Q: What surface of the target does this binder cover?

A: It covers a helical face of a Pseudomonadota protein annotated as superoxide dismutase, plus neighbouring strands and loops. The patch is hydrophobic, with charged edges.

Q: The target sequence is: MKLLCLDVPQPGARLEKYAPHIRDEVRHAWKLYKSGAMRDIYFRQDRPGVSIIAEFASVEEAREALAQFPLAKVGLIDWEIIPLGPFVNWEILFAPAETGRVGGA

The starting minibinder, 77 residues long, is: HHHDDDDDDDEDEEDLEAALAEMVELLRELIEEFRKAMSKGDASSDEIFELLFELFYVYYYLYPNLGPDELMKLLRQ

The predicted pose of the binder on its target:
């Protein structure tokens, strides 16, 4: 299943606390990216943080994998995990032979 | 007399400066690793992409605290 995963900074989280962990954090992100579990990662522009599009069998599997990030292990972040489904309304673009409005969502 | 509310933010400012310096040195190291990988001729595409991924990830945490002029200096070295 596809999931949106958002880091949730905990009280006291700040750059100086992250700095000792950043290289290991990035290497863990790369491992998940290379394995195909992390499909995309985006840096948030509204606050420091990431938005991850992930693929796991369940929310529980995603939670267990994301908990292995060094920043999560040390309690500087938590994870908000939101299961996603496809935007089914795209189906109206591929409706056959009729004028488009056969079974839109 | 000005009675500012003194807290431990002065220690945090020095810790921030030390963390920024540590992360700038990590960024310099990653740039050099990237240059070496590009010059070898046999570096895998995965090795190159991992280095780029690390570079931008470290830069992201530096960006709010590292001015664009300092970044350009690093990229030009």

How are its variants judged?

A: Each design is compared with the template, the best so far. Every structure and every verdict on binding is computed, not measured.

Q: On the binder's first helix, Asp12 forms a salt bridge with target Arg14 near the like-charged Glu16, and binder Ala19 rests against that glutamate. Any binding benefit from D12K/A19I?

A: None. It's a large predicted liability, with no reliable pose. Lysine may repel target Arg14, and isoleucine may crowd a tight spot.

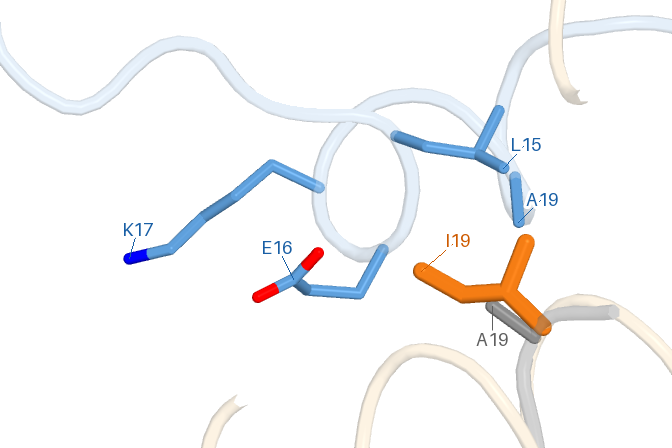
A19I overlaid on the template's pose near target Leu15 and Glu16, with the old side chain gray, the new orange and target residues blue. Dashes in these pictures mark polar contacts in a single prediction; the discussion ignores those that don't recur across predictions.

Q: Binder Glu29 grazes target Arg23. On the second helix, binder Tyr60 contacts target Phe43 and Pro48 and hydrogen-bonds to the adjoining loop's backbone. What consequence does E29M/Y60V have?

A: Predicted binding becomes much weaker. No dependable pose emerges. Beta-branched valine may suit the helix poorly, but neither substitution is isolated.

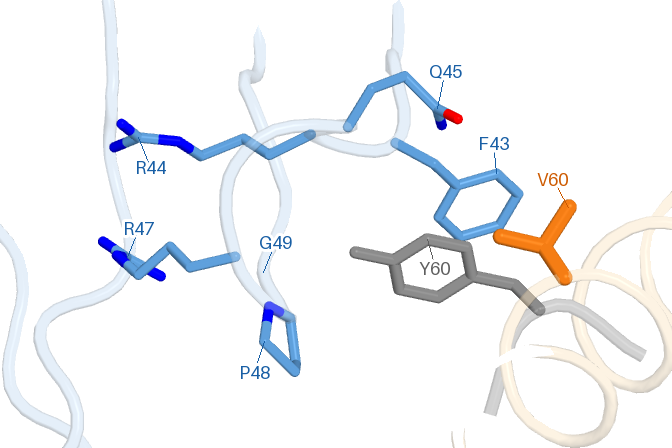
Y60V overlaid on the template's pose near target Phe43 and Pro48.

Q: Binder Asp46 pairs with target Lys34, and binder Phe49 lies against target Trp30. Suppose D46Y/F49V were present. Would this be a poorer binder?

A: Yes, a poorer one in the prediction, and its placement is uncertain. Losing the salt bridge or putting valine in the helix could be responsible.

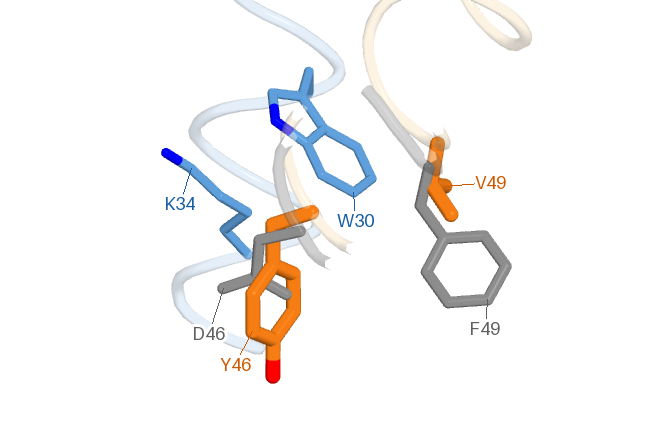
D46Y/F49V beside target Trp30 and Lys34.

Q: Binder Asp15 touches target Glu16, and binder Phe49 still meets target Trp30. Any benefit from D15E/F49A?

A: Yes, a predicted benefit, and this becomes the template. The longer Glu15 reaches target Arg14 and Lys17, though it stays near target Glu16 and binder Asp12 loses its salt bridge. Ala49 still touches target Trp30, suggesting that a ring is unnecessary there.

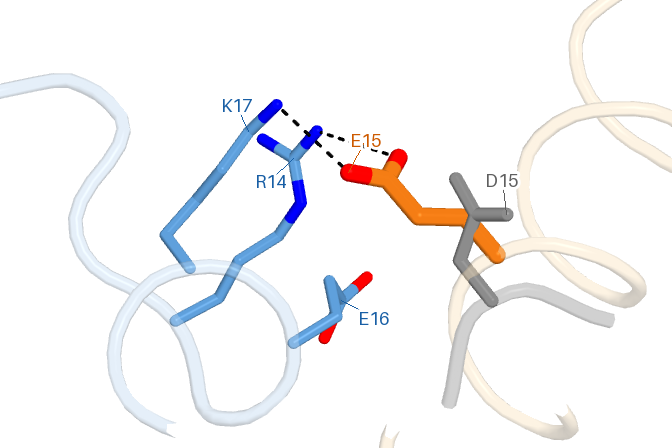
D15E beside target Arg14, Glu16 and Lys17.

Q: Binder Ala19 sits against target Glu16, and binder Glu50 against target Trp30. What does A19S/E50M do to binding?

A: It is predicted to become much weaker, with no trustworthy pose. Serine may destabilize the helix, or methionine may be a poor replacement for a polar neighbour of the tryptophan.

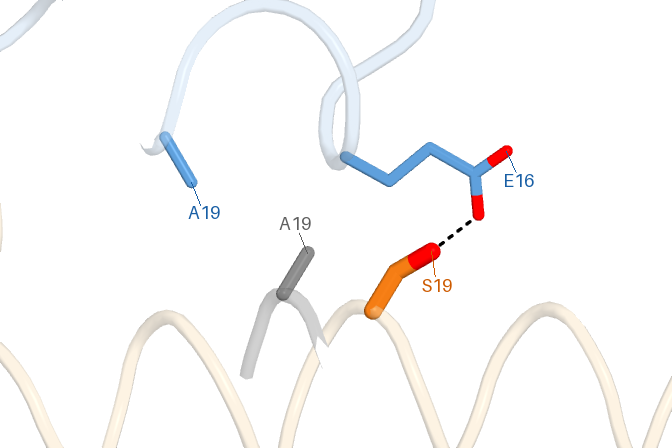
A19S beside target Glu16 and Ala19.

Q: Binder Pro64 has no steady target contact, and Asn65 only brushes target Leu15. Would P64Q/N65Y make a poorer binder?

A: No, a better one by prediction, and both carry forward. Gln64 lies against target Phe43 and Pro48 and hydrogen-bonds to the Gly49 backbone, while Tyr65 covers target Leu15 and Pro48. The wider interface seems to outweigh the loss of two hydrogen bonds from binder Tyr60 and a salt bridge from Glu15.

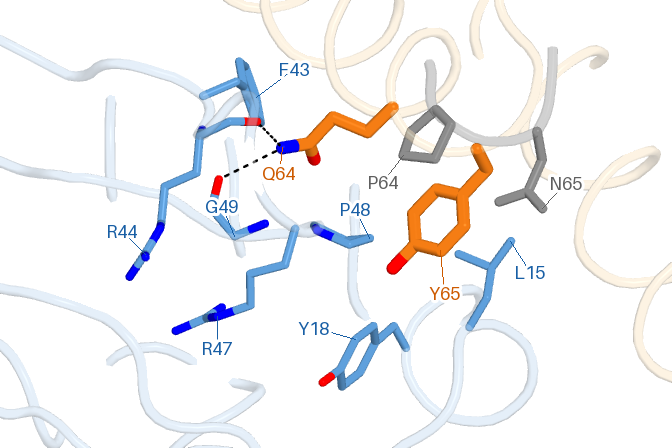
P64Q/N65Y near target Leu15, Phe43, Pro48 and Gly49, with the old binder overlaid on the new pose.

Q: Binder Glu33 pairs with target Arg23, and binder Tyr57 nestles among target Val26, Ile41 and Phe43. Any gain from E33V/Y57V?

A: None. It's a severe predicted liability, leaving no reliable pose. The valines probably forfeit both a charge pair and central packing.

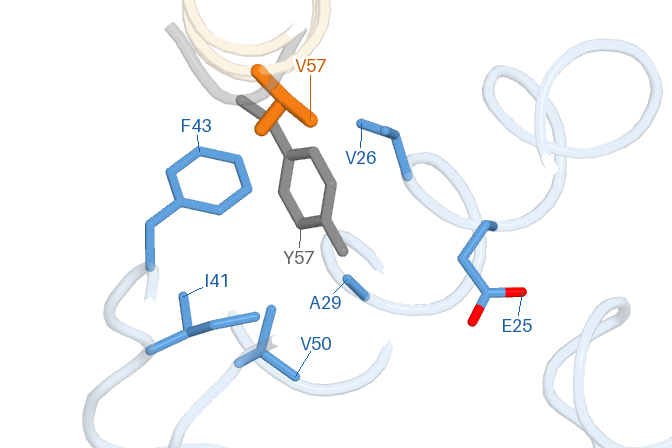
Y57V beside target Val26, Ile41 and Phe43.

Q: Binder Leu16 touches target Leu15 and Glu16. Binder Phe53 sits among target Val26, Ala29, Trp30, Tyr33 and Met38. What follows from L16E/F53M?

A: Modelled binding becomes far weaker, and the pose is unresolved. Flexible methionine may fill that hydrophobic pocket less well than a ring, though the new glutamate could contribute.

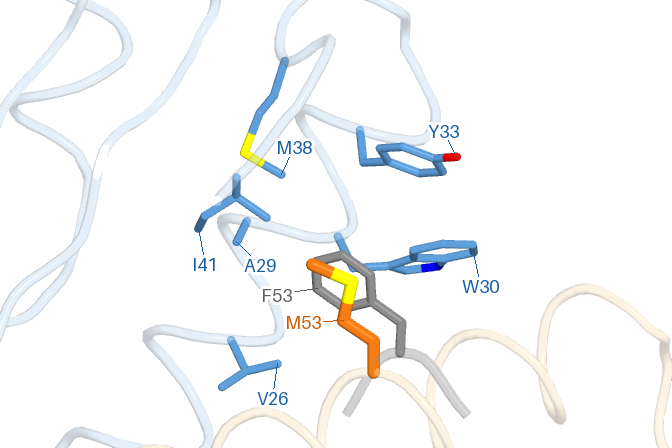
F53M among target Val26, Trp30, Tyr33 and Met38.

Q: Binder Asp46 pairs with target Lys34, and binder Tyr61 contacts target Leu15, Tyr18, Ile22 and Phe43. Suppose D46E/Y61L were present. Would binding suffer?

A: No, it is predicted to improve, making this the template. Glu46 keeps the salt bridge, and Leu61 keeps only target Ile22 and Phe43. Better reach or an easier fit may help, but the contacts don't explain the gain.

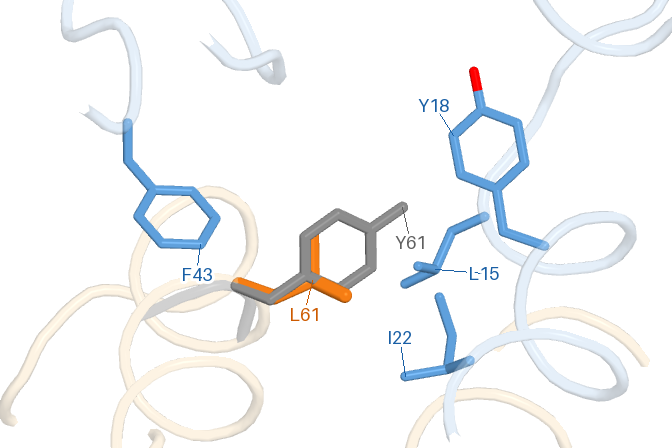
Y61L beside target Leu15, Tyr18, Ile22 and Phe43.

Q: Binder Glu22 skims target Ala19 and Pro20, while binder Leu26 leans on target Arg23. Any benefit from E22Q/L26V?

A: No predicted benefit and no real harm, so the template stays. Gln22 settles against target Ala19, and Val26 still meets target Arg23. These positions appear to tolerate modest changes.

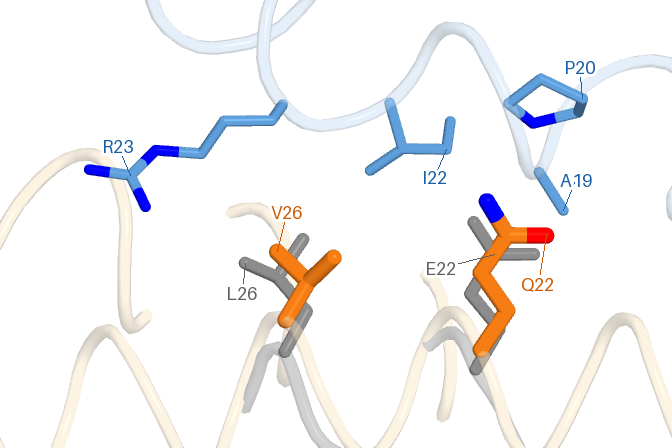
E22Q/L26V beside target Ala19, Pro20 and Arg23.

Q: Binder Leu20 touches target Leu15. Binder Gln64 contacts target Phe43 and Pro48 and now bonds to the backbone of both Arg44 and Gly49. What consequence does L20F/Q64Y have?

A: Computed binding becomes weaker. Phe20 retains target Leu15, but Tyr64 keeps only target Pro48. Losing glutamine's hydrogen bonds is a plausible cause, although the bulkier Phe20 may also matter.

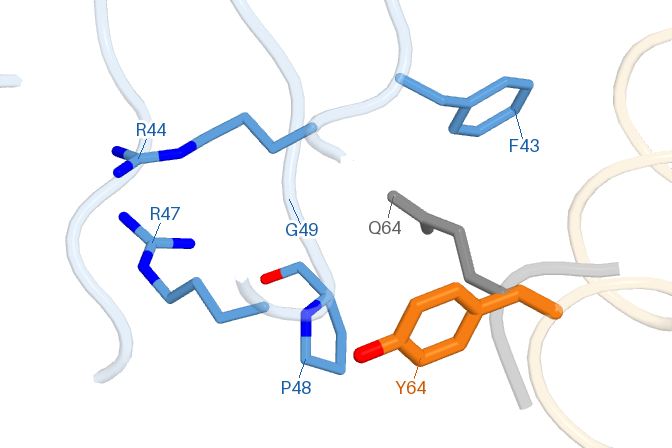
Q64Y beside target Phe43, Arg44, Pro48 and Gly49.

Q: Binder Glu22 hardly reaches the target, whereas Phe53 fills the pocket by target Trp30. Would E22V/F53L make a poorer binder?

A: Yes, a far poorer one is predicted, without a dependable pose. Both replacements of Phe53 accompany large losses, suggesting that the pocket prefers a ring, though neither comes alone.

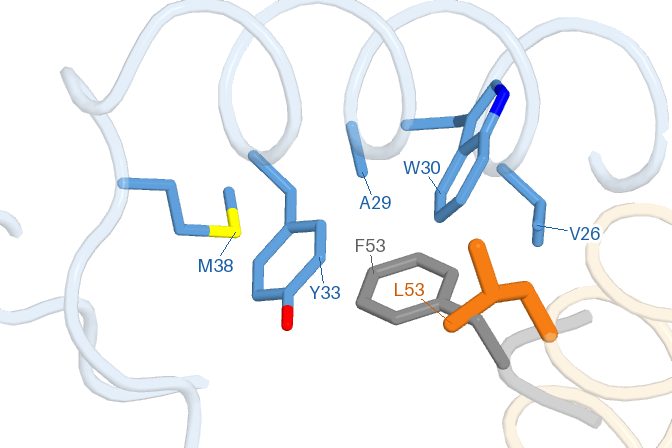
F53L among target Val26, Trp30, Tyr33 and Met38.

Q: Binder Glu50 rests on target Trp30, and binder Glu54 on target Val26. Any benefit from E50M/E54V?

A: None. It's a major predicted liability, and no pose is convincing. Removing two acids near target Arg23 and Arg27 may spoil the charge match.

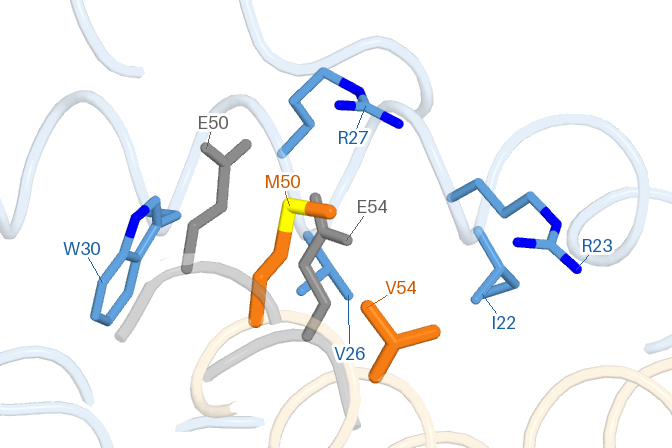
E50M/E54V beside target Arg23, Val26, Arg27 and Trp30.

Q: Binder Leu61 meets target Ile22 and Phe43, and binder Tyr65 spans target Leu15 and Pro48. How does L61Y/Y65K affect binding?

A: It becomes much weaker in the prediction. Both new residues touch only target Leu15, and binder Phe53 loses target Tyr33 and Met38. Since earlier templates accommodate Tyr61, losing the ring at 65 is the likelier main cause.

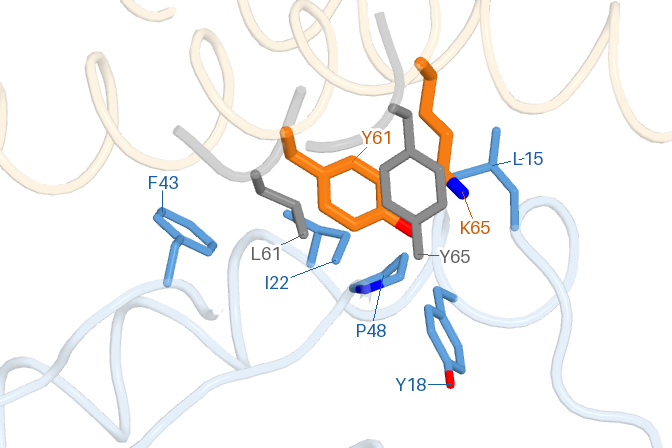
L61Y/Y65K beside target Leu15, Ile22, Phe43 and Pro48.

Q: Binder Leu16 lies against target Leu15 and Glu16. Suppose L16D alone were present. Would the binder be poorer?

A: No, it is predicted to be better, and it becomes the template. Asp16 still touches target Leu15 and adds a hydrogen bond to the target's Glu16 backbone, while binder Asp12 gains contact with target Arg14. A short polar side chain seems to suit this edge.

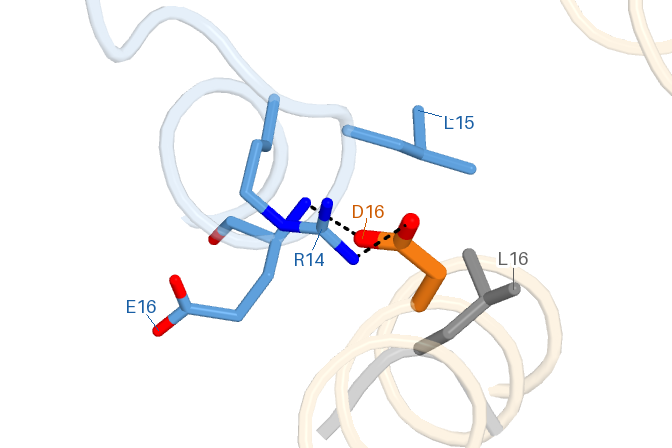
L16D beside target Arg14, Leu15 and Glu16.

Q: Binder Asp16 makes that backbone bond, and binder Glu54 pairs with target Arg23 while touching Val26. Any benefit from D16I/E54Q?

A: None. It's a predicted liability. Ile16 scarcely reaches target Leu15, Gln54 keeps target Val26 without the salt bridge, and binder Asp12 lets go of target Arg14. The lost polar contacts probably account for it.

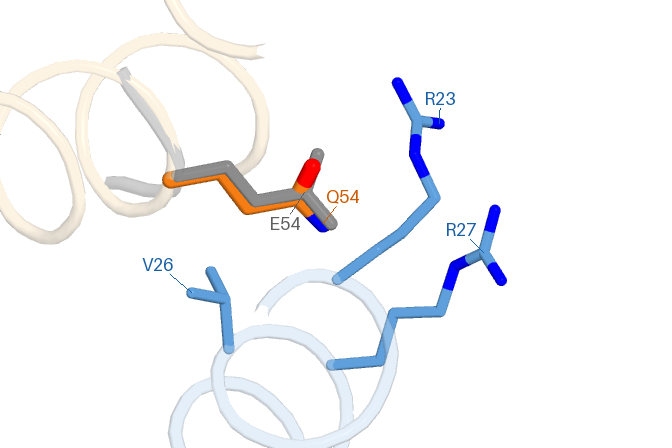
E54Q beside target Arg23, Val26 and Arg27.

Q: Binder Met23 contacts target Leu15 and Ala19, and binder Tyr60 now touches only target Phe43. What consequence does M23L/Y60G have?

A: Predicted binding becomes stronger, and both are kept. Leu23 holds the same contacts and adds target Ile22, while Gly60 barely reaches target Phe43. Leucine may fit more snugly, and the tyrosine may be dispensable with binder Gln64 holding the target loop.

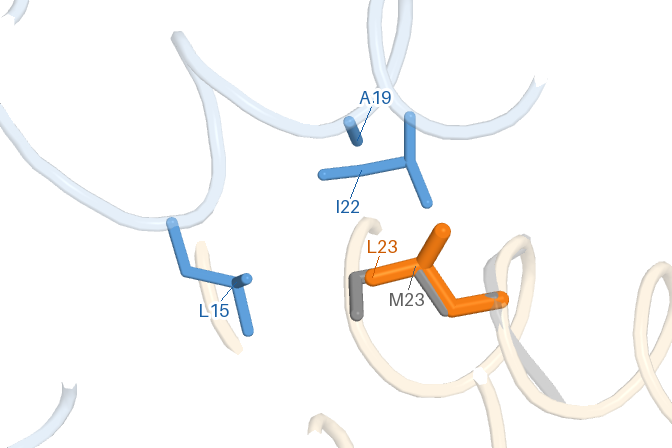
M23L beside target Leu15, Ala19 and Ile22.

Q: Which design is best overall?

A: This last one, carrying D15E/L16D/M23L/D46E/F49A/Y60G/Y61L/P64Q/N65Y. It is predicted to bind far better than the start, with a confidently modelled interface. Its sequence is: HHHDDDDDDDEDEEEDEAALAELVELLRELIEEFRKAMSKGDASSEEIAELLFELFYVYGLLYQYLGPDELMKLLRQ

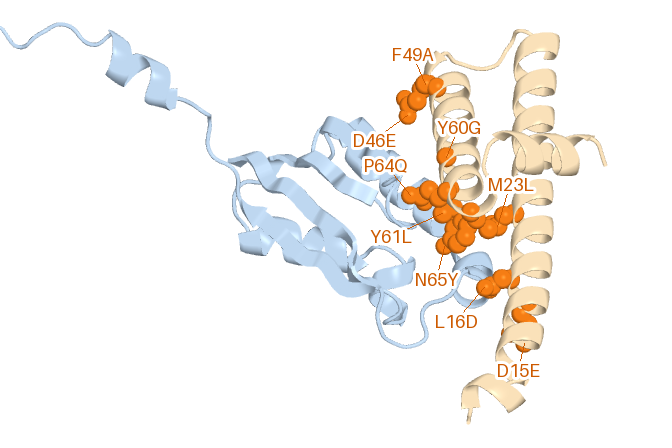
The final complex, with the target pale blue, the binder pale orange and side chains that differ from the start as orange spheres.

Q: What does this target want from a binder?

A: The predictions favor an aromatic centre, with binder Phe53 in the pocket by target Trp30 and binder Tyr57 between target Val26 and Phe43. Binder leucines at 20, 23 and 61 cover target Leu15 and Ile22. At the target loop around Pro48, they favor a hydrogen-bonding glutamine at binder position 64 and a tyrosine at 65.

Around the rim, they favor acids: binder Asp12 and Asp16 for target Arg14, binder Glu33 and Glu54 for target Arg23, binder Glu46 for target Lys34, and binder Glu50 beside target Trp30. Alanine is worth keeping at binder position 19, and small residues suffice at 49 and 60.

They disfavor removing the binder's rings at 53, 57 or 65, replacing its Gln64 with a bulky ring, or trading those rim acids for hydrophobic residues. Most of this is inferred from paired substitutions, since only L16D appears alone.